The nanobody in this study covered a largely nonpolar surface of the glucosyl-3-phosphoglycerate/mannosyl-3-phosphoglycerate phosphatase from Luteitalea, where a helix lay beside a short strand and neighbouring loops. All structures and all effects on binding were computed, and none was measured.

The target sequence was: MRLIVTDLDGSLIDHDTYLADAARPALDAARAAGVPIVPCSSKTLAEMRRLVVQVDLVPAPLIVENGGALWFPADWPRLPPGTAALGDRSALLILGADVAWLRPRLDLVAAATGTSARGFSRMTDAEVAHRTGLTLDVAALARKRQFSEPFLCEGDEVPLRTLDDAARRVGARVTRGGRFFHLTGDTDKGVAVNVLRACCPPGVRLLGLGDAPNDISLLKAVDDPVIVPGVAGTLHPDLVAALPLASHASSTGPFGWNAAVLDWLVATEPQR

The starting nanobody sequence was: EVQLVESGGGLVQAGGSLRLSCVASGITSSLYFMAWYRQPPGNERDWVATIYSGNIRYADSVKGRFTVSRDNAKNTLYLQMNSLEPEDTATYYCWDVVNRIWGQGTLVTVSS

The two are predicted to dock like this:
């Protein structure tokens, strides 16, 4: 069995256009080969369900809110222990913490670091749309948080390590996936990938693609990690440092993603 | 090779308590992705609790009575069982979710 686990923004999805059109050949090749594609993102389940339809992906697991939960489509063959059925025959495994538990901890992190942190829970749909560049309706889906609280610091820039150290003292984590910091429980994308692998047959081969530091854990958990260059055509230095043996996509966004996936599908094609 | 060994089972009266241990040995499982299961006599294994990183979840039938904890220094996972009932009678197993390794189990018998 082969499986593709991929970050969305800046990897499968163009950073500027939010389209995956350049990746269509690889998406079609993966479908033809029966290779599932698992989105692994900071996005909410609501956002991801819409995106899967728009990109026309075959039903597959979704890693949502930076590993806060793992969602399984109906009839997925093997579910991890602790997975709960939803009313639509899909299932959810919670790996992180409920956002209601996280929100007061954002206040504790802000106090401990002397910062003015403002989370999505204190923004309107219009404010989120403005700060993210999302449309109003997509921003509304992005605000349907269950297992993470994205936030900005409204003053001087605070180092990620400073925020994460404070979060760890209250049982939480902070990551950065672009302009926003994300408060989560004690989970990450790699935790979710490891659980997903345990649901697959022994000997499953995982391709992983990502472009940002919050993808380091994802890329460490797969068999074949691929770093996708940023908009300027350069690899993120933290990813290169953390993953010295990872492959590099030849281009940014869905163009690089497309080429890397096509090459991988050929290289890993089952022998006759 | 990773090996899991459960201990701490035995006979206890209803309302009593037991503490089970699961010791991991070999190349580190790290106790990062672990589960407790139980198998009542003549039945299939039932999920009891999970640890996924720092997230601990319980089956409804044991919630509030059982507590999972981890001692990484001793490479040991614990299941503290309080307010035991005859229906808790089972062989208890720990499971390494990632390595797909079962322990050999420890028998718990709760007398009425």
């Amino acid at each position: 069995m082969r499986l593709i686990v991929t970050d969305l923004d800046g990897s499968l999805i163009d950073h500027d256009t939010y389209l995956a059109d350049a990746a269509r050949p690889a998406l079609d090749a993966a479908r033809a080969a029966g290779v599932p594609i698992v989105p692994c993102s900071s996005k909410t389940l609501a956002e991801m369900r819409r995106l899967v339809v728009q990109v026309d992906l075959v039903p597959a697991p979704l890693i949502v809110e930076n590993g806060g939960a793992l969602w399984f489509p109906a009839d997925w063959p093997r579910l991890p222990p602790g997975t709960a059925a939803l009313g639509d025959r899909s299932a959810l495994l919670i790996l992180g913490a409920d956002v209601a538990w996280l929100r007061p901890r954002l206040d504790l992190v802000a106090a401990a670091t002397g910062t003015s942190a403002r989370g999505f829970s204190r923004m309107t749909d219009a404010e989120v749309a403005h700060r993210t560049g999302l449309t109003l309706d997509v921003a509304a889906l992005a605000r349907k948080r269950q297992f993470s609280e994205p936030f900005l610091c409204e003053g001087d820039e605070v180092p990620l390590r400073t925020l994460d150290d404070a979060a760890r003292r209250v049982g939480a984590r902070v990551t950065r996936g672009g302009r926003f910091f994300h408060l989560t429980g004690d989970t990450d994308k790699g935790v979710a990938v490891n659980v997903l692998r345990a649901c697959c047959p022994p000997g499953v081969r995982l391709l992983g693609l990502g472009d940002a530091p919050n993808d380091i854990s994802l890329l460490k958990a797969v068999d074949d990690p691929v770093i996708v260059p940023g908009v300027a055509g350069t690899l993120h230095p933290d990813l290169v440092a953390a993953l010295p043996l990872a492959s590099h996509a030849s281009s940014t966004g869905p163009f690089g993603w497309n080429a890397a996936v096509l090459d991988w599908l050929v290289a890993t094609e089952p022998q006759r | 090779e990773v090996q899991l060994v459960e201990s701490g089972g035995g006979l206890v009266q209803a309302g009593g308590s037991l503490r089970l241990s699961c010791v991991a040995s070999g190349i580190t499982s790290s106790l990062y992705f672990m589960a407790w299961y139980r198998q009542p006599p003549g039945n299939e294994r039932d999920w009891v609790a999970t640890i996924y990183s720092g997230n601990i979840r319980y089956a409804d039938s044991v919630k509030g009575r059982f507590t999972v904890s981890r001692d990484n220094a001793k490479n040991t996972l614990y299941l503290q069982m309080n307010s035991l009932e005859p229906e808790d009678t089972a062989t208890y197993y720990c499971w390494d979710v990632v390595n797909r390794i079962w322990g050999q189990g420890t028998l718990v018998t709760v007398s009425s």

Residues were numbered sequentially along each chain, without an antibody numbering scheme. On the target, the helix presented Val191, Asn194, Val195, Arg197 and Ala198, the strand presented Leu93 and Ile94, and loops supplied Pro81, Gly82, Leu95 and the acidic Asp186. Each design was made from, and compared with, the best one so far, termed the reference. The starting nanobody was the first reference.

## Design 1: positions 33 and 54

With leucine in place of Phe33 and histidine in place of Gly54, the binder was predicted to grip the target less tightly. In the reference, Phe33 of CDR1 lay against target Val191, Asn194 and Val195, while Gly54 of CDR2 only grazed target Asp186. The mutant could not be placed reliably on the target. Leucine may have covered the helix less well than the aromatic ring, but the two mutations could not be judged separately, and neither was kept.

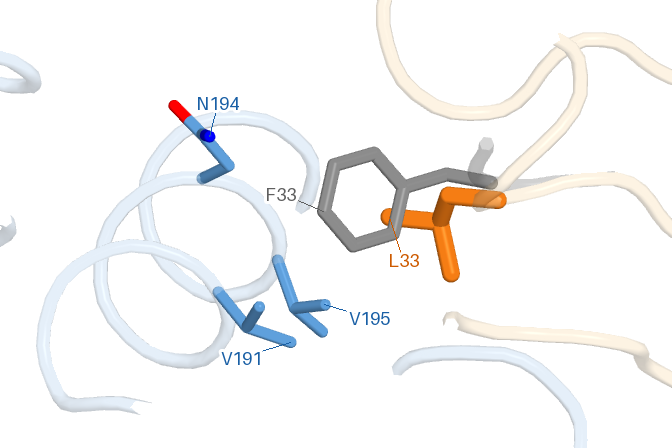
Leucine in place of Phe33 is overlaid on the reference pose near target Val191, Asn194 and Val195, with the old side chain gray, the new one orange and target residues blue. Dashes in these pictures mark polar contacts in a single prediction; a bond that most other predictions lack is treated as absent in the text.

## Design 2: positions 52, 53, 97 and 100

This design had valine in place of Tyr52, tryptophan in place of Ser53, methionine in place of Val97 and valine in place of Arg100, and the computed verdict was greatly reduced binding. Binder Tyr52 had hydrogen-bonded to the backbone of target Pro81 and rested on Pro81, Leu93, Leu95 and Val195. Binder Ser53 had bonded to the backbone of target Asp186, and Arg100 in CDR3 to that of target Arg197, Ala198 and Cys200, whereas Val97 made little contact. No dependable pose emerged, perhaps because several polar anchors were removed together. The reference was unchanged.

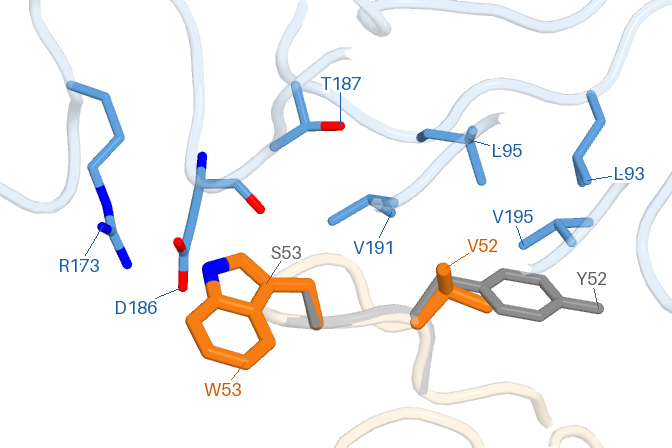
Valine in place of Tyr52 and tryptophan in place of Ser53 are overlaid on the reference pose near target Leu93, Leu95, Asp186, Val191 and Val195.

## Design 3: positions 32, 52, 98 and 100

With lysine in place of Tyr32, phenylalanine in place of Tyr52, leucine in place of Val98 and lysine in place of Arg100, the predicted affinity fell sharply. Binder Tyr32 had lacked a steady contact, and Val98 had only brushed target Ala198. The other mutations looked conservative, but phenylalanine lacks the tyrosine hydroxyl, and lysine offers fewer hydrogen-bond donors than arginine. Either difference could have mattered, although the complex was too uncertain to tell. The design was discarded.

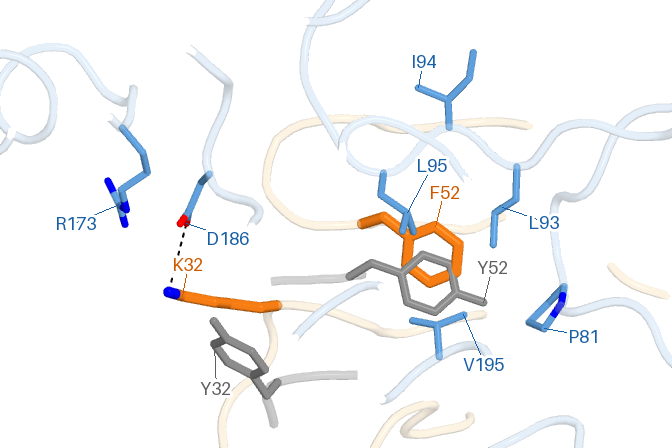
Phenylalanine in place of Tyr52 and lysine in place of Tyr32 are shown with target Pro81, Leu93, Leu95, Arg173, Asp186 and Val195.

## Design 4: position 53

Introduced into the reference, glutamate in place of Ser53 produced a predicted loss in binding. The serine had touched target Val191 and bonded to the backbone of target Asp186, but the mutant had no well-defined binding mode. A carboxylate beside Asp186 would be expected to meet repulsion, which was a plausible cause. Serine was retained.

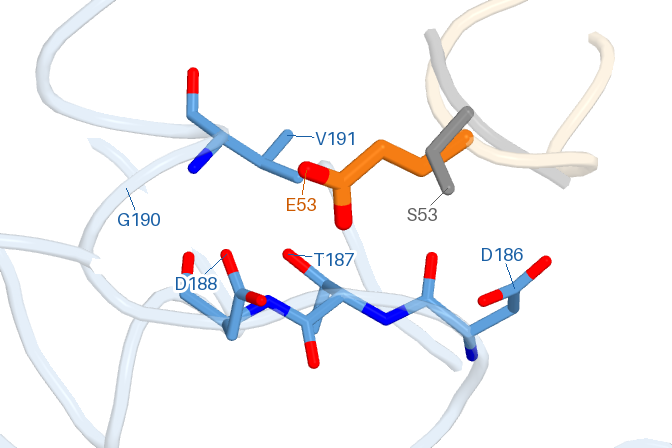
Glutamate in place of Ser53 is overlaid on the reference pose near target Asp186, Asp188 and Val191.

## Design 5: positions 33, 97 and 100

Leucine in place of Phe33, isoleucine in place of Val97 and asparagine in place of Arg100 together appeared highly detrimental to predicted binding. The binder gave up both the ring that lay on the target helix and the long side chain at the helix end, while position 97 had only skimmed target Pro81 and Ala198. Shorter side chains at 33 and 100 may have fallen short of their partners, but no trustworthy pose was available to confirm this. None of the mutations was adopted.

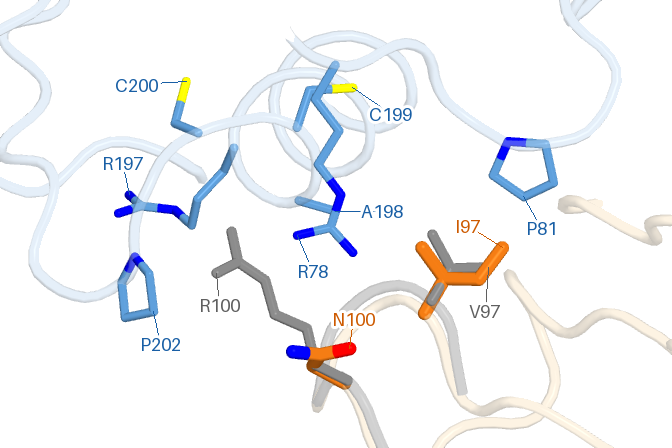
Asparagine in place of Arg100 and isoleucine in place of Val97 are overlaid on the reference pose near target Pro81, Arg197, Ala198, Cys200 and Pro202.

## Design 6: position 53

The form with tyrosine in place of Ser53 was predicted to grip the target more tightly. The backbone hydrogen bond to target Asp186 disappeared, but the tyrosine lay against both Asp186 and Val191, and binder Ala35 gained contact with target Pro81. The broader packing of an uncharged ring apparently outweighed the lost bond, which also suggested that size alone had not been the difficulty with glutamate. This design became the reference.

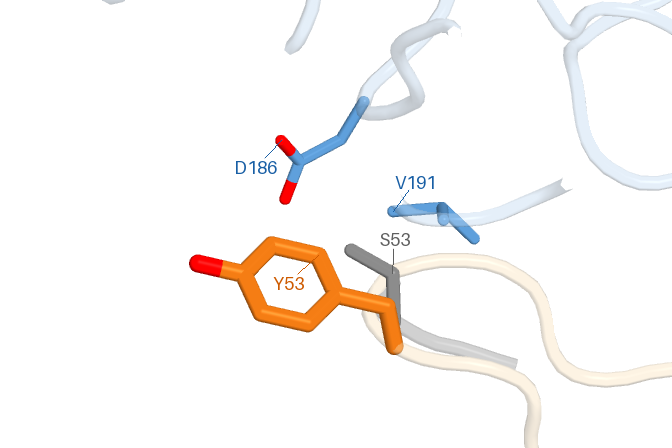
Tyrosine in place of Ser53 is shown with target Asp186 and Val191.

## Design 7: positions 28, 32, 50 and 53

For asparagine in place of Thr28, lysine in place of Tyr32, alanine in place of Thr50 and asparagine in place of Tyr53, the computed verdict was improved binding. The binder shifted, and its Lys32 formed a salt bridge with target Asp186, where the tyrosine had made no lasting contact. Binder Asn53 now bonded to the backbone of target Gly96, position 50 lost its contact with target Pro81, and position 28 remained uninvolved. Binder Phe33 moved from target Asn194 and Val195 toward Asp186 and Thr187.

The charge pair was an attractive explanation, but it was not isolated, and the same lysine had not rescued design 3. All four mutations passed into the new reference.

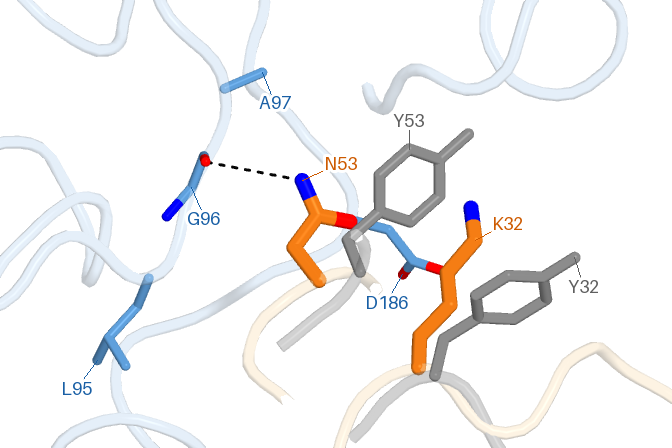
Asparagine in place of Tyr53 and lysine in place of Tyr32 are shown near target Leu95, Gly96 and Asp186, with the previous binder overlaid on the new pose.

## Design 8: positions 54, 98 and 99

With phenylalanine in place of Gly54, leucine in place of Val98 and lysine in place of Asn99, the predicted affinity rose. Only the leucine met the target steadily, resting on Asn194 and Val195, whereas the valine had scarcely reached the helix. The pose moved again, bringing binder Ala35, Tyr37 and Ala50 against target Pro81 and drawing Phe33 away from target Asp186 and Thr187. The longer nonpolar side chain may have suited the helix face, though indirect effects of the other mutations could not be excluded. All three were carried forward.

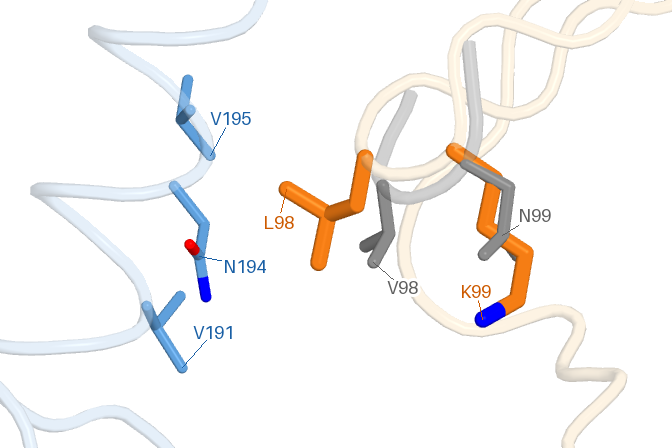
Leucine in place of Val98 and lysine in place of Asn99 are shown near target Val191, Asn194 and Val195, with the previous binder overlaid on the new pose.

## Design 9: position 53

Introduced into the reference, serine in place of Asn53 produced essentially no net change in predicted binding. In the current pose the asparagine bonded to the backbone of target Asp186, and serine also formed a hydrogen bond with that residue. The two small polar side chains thus seemed interchangeable here, and asparagine stayed.

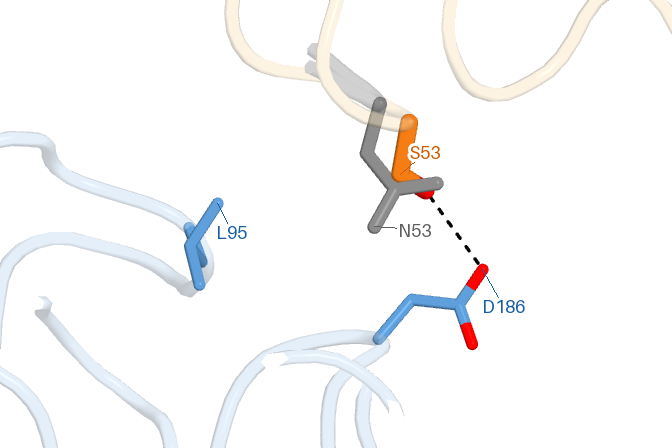
Serine in place of Asn53 is shown with target Leu95 and Asp186.

## Design 10: positions 32, 35, 52 and 53

Histidine in place of Lys32, serine in place of Ala35, asparagine in place of Tyr52 and glutamate in place of Asn53 appeared, in combination, severely detrimental to predicted binding. The model found no convincing complex. The lysine paired with target Asp186 had been removed and an acid placed nearby, while two binder residues resting on target Pro81, Ala35 and Tyr52, had become more polar. Both charge complementarity and nonpolar packing probably suffered, and the reference stood.

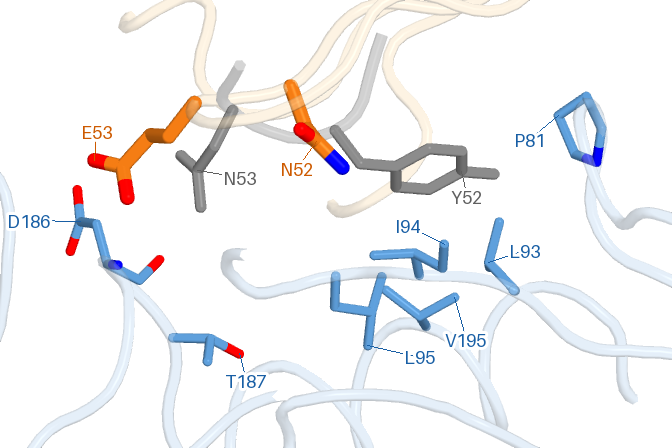
Asparagine in place of Tyr52 and glutamate in place of Asn53 are overlaid on the reference pose near target Pro81, Leu93, Leu95, Asp186 and Val195.

## Design 11: positions 53, 57 and 100

The binder with methionine in place of Asn53, lysine in place of Arg57 and tyrosine in place of Arg100 was predicted to grip far less tightly. Methionine touched target Gly185 and Asp186 without the former hydrogen bond, lysine kept the contact with target Gly82, and position 100 moved from target Ala198 to Asn194 and Arg197. As the pose shifted, binder Ala35 and Tyr37 left target Pro81, and Tyr52 left target Val195. New contacts elsewhere, including binder Phe54 with target Trp101, apparently did not compensate. The design was set aside.

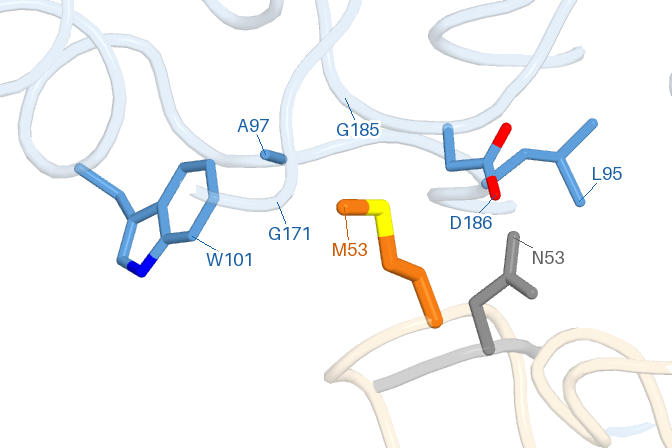
Methionine in place of Asn53 is shown with target Leu95, Trp101, Gly185 and Asp186.

## Design 12: positions 57 and 97

For leucine in place of Arg57 and phenylalanine in place of Val97, the modelled verdict was stronger binding. Leucine preserved the contact with target Gly82. The valine had barely reached the target, whereas phenylalanine lay against Pro81, Val195 and Ala198, and binder Leu98 gained contact with target Val191.

The gain came even though binder Ala35 and Tyr37 withdrew from target Pro81, Asn55 lost its bond to target Gly96, and Arg100 approached the like-charged target Arg197. The ring probably filled a nonpolar space between loop and helix, although it was not tested alone. Both mutations entered the reference.

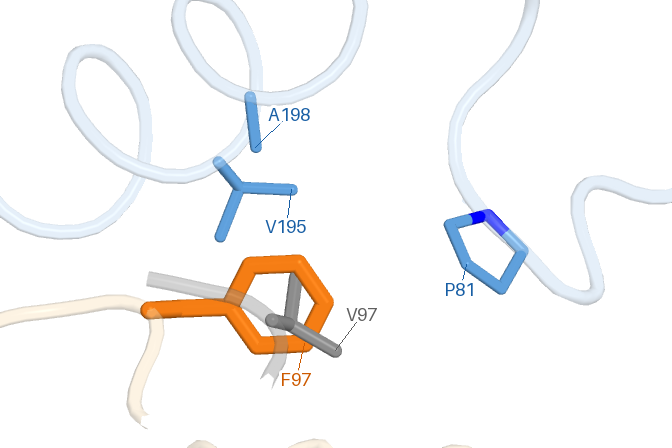
Phenylalanine in place of Val97 is shown with target Pro81, Val195 and Ala198.

## Design 13: positions 33 and 53

With arginine in place of Phe33 and glutamine in place of Asn53, the computed affinity fell steeply, and the binder's position became uncertain. The phenylalanine had covered target Val191, a poor partner for a charged group, and the longer glutamine may not have reproduced the bond to the backbone of target Asp186. Their contributions could not be separated, and neither was retained.

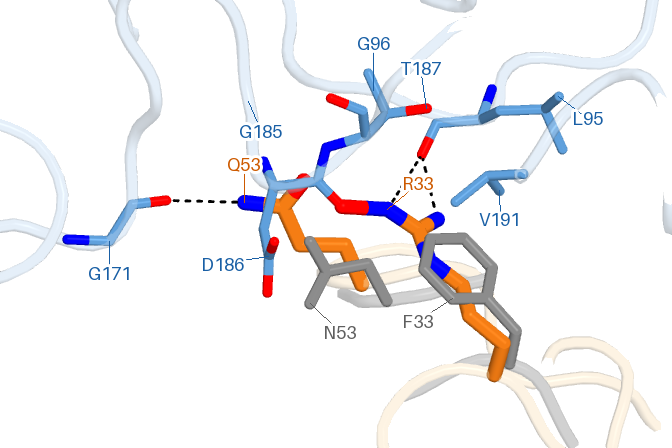
Glutamine in place of Asn53 and arginine in place of Phe33 are shown with target Leu95, Gly185, Asp186, Thr187 and Val191.

## Design 14: positions 50, 97 and 100

Introduced together, proline in place of Ala50, leucine in place of Phe97 and leucine in place of Arg100 produced a large predicted loss in binding. Proline still touched target Pro81, but binder Leu97 merely grazed target Asn194 and Ala198, losing the ring's hold on Pro81 and Val195. Binder Leu100 rested on target Ala198 instead of Arg197. Any relief of charge repulsion was apparently outweighed, perhaps by the poorer packing at position 97. The reference was kept.

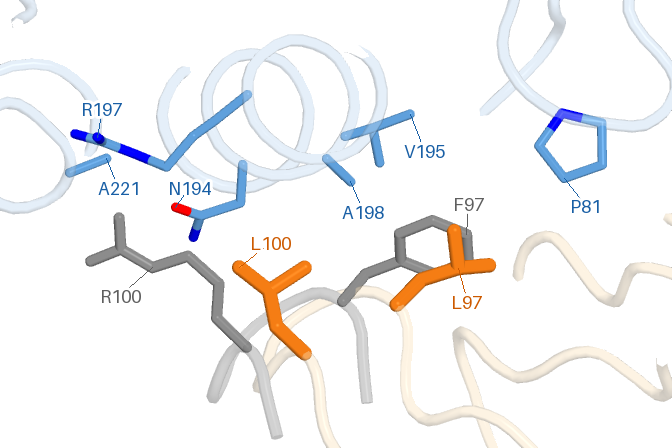
Leucine in place of Phe97 and leucine in place of Arg100 are shown with target Pro81, Asn194, Val195, Arg197 and Ala198.

## The resulting binder and its target

Design 12 was the best overall, with a confidently modelled interface and far better predicted binding than the starting nanobody. It differed from the start by Asn28, Lys32, Ala50, Asn53, Phe54, Leu57, Phe97, Leu98 and Lys99, of which Asn28, Phe54 and Lys99 made no steady target contact.

Its sequence was: EVQLVESGGGLVQAGGSLRLSCVASGINSSLKFMAWYRQPPGNERDWVAAIYNFNILYADSVKGRFTVSRDNAKNTLYLQMNSLEPEDTATYYCWDFLKRIWGQGTLVTVSS

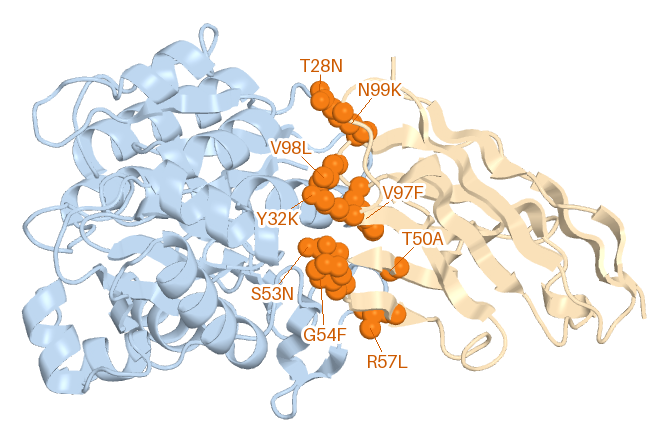
The final complex is shown with the target in pale blue, the binder in pale orange and the side chains that differ from the start as orange spheres.

The predictions favored aromatic and aliphatic cover for the target's nonpolar surface. Binder Tyr52 bonded to the backbone of target Pro81 while lying on Leu93, Leu95 and Val195, and binder Phe97 spanned target Pro81, Val195 and Ala198. Binder Phe33 and Leu98 covered target Val191, while Trp47, Ala50 and Leu57 lined the target loop at Pro81 and Gly82.

Near target Asp186, the predictions favored lysine at binder position 32 and an uncharged residue at 53, where asparagine or serine served in the later pose and tyrosine in the earlier one. They argued against glutamate at 53 and against a smaller side chain at 97 once phenylalanine was present. Every design that replaced binder Phe33, Tyr52 or Arg100 was also predicted to bind more weakly. These residues were never mutated alone, but the predictions favored keeping all three.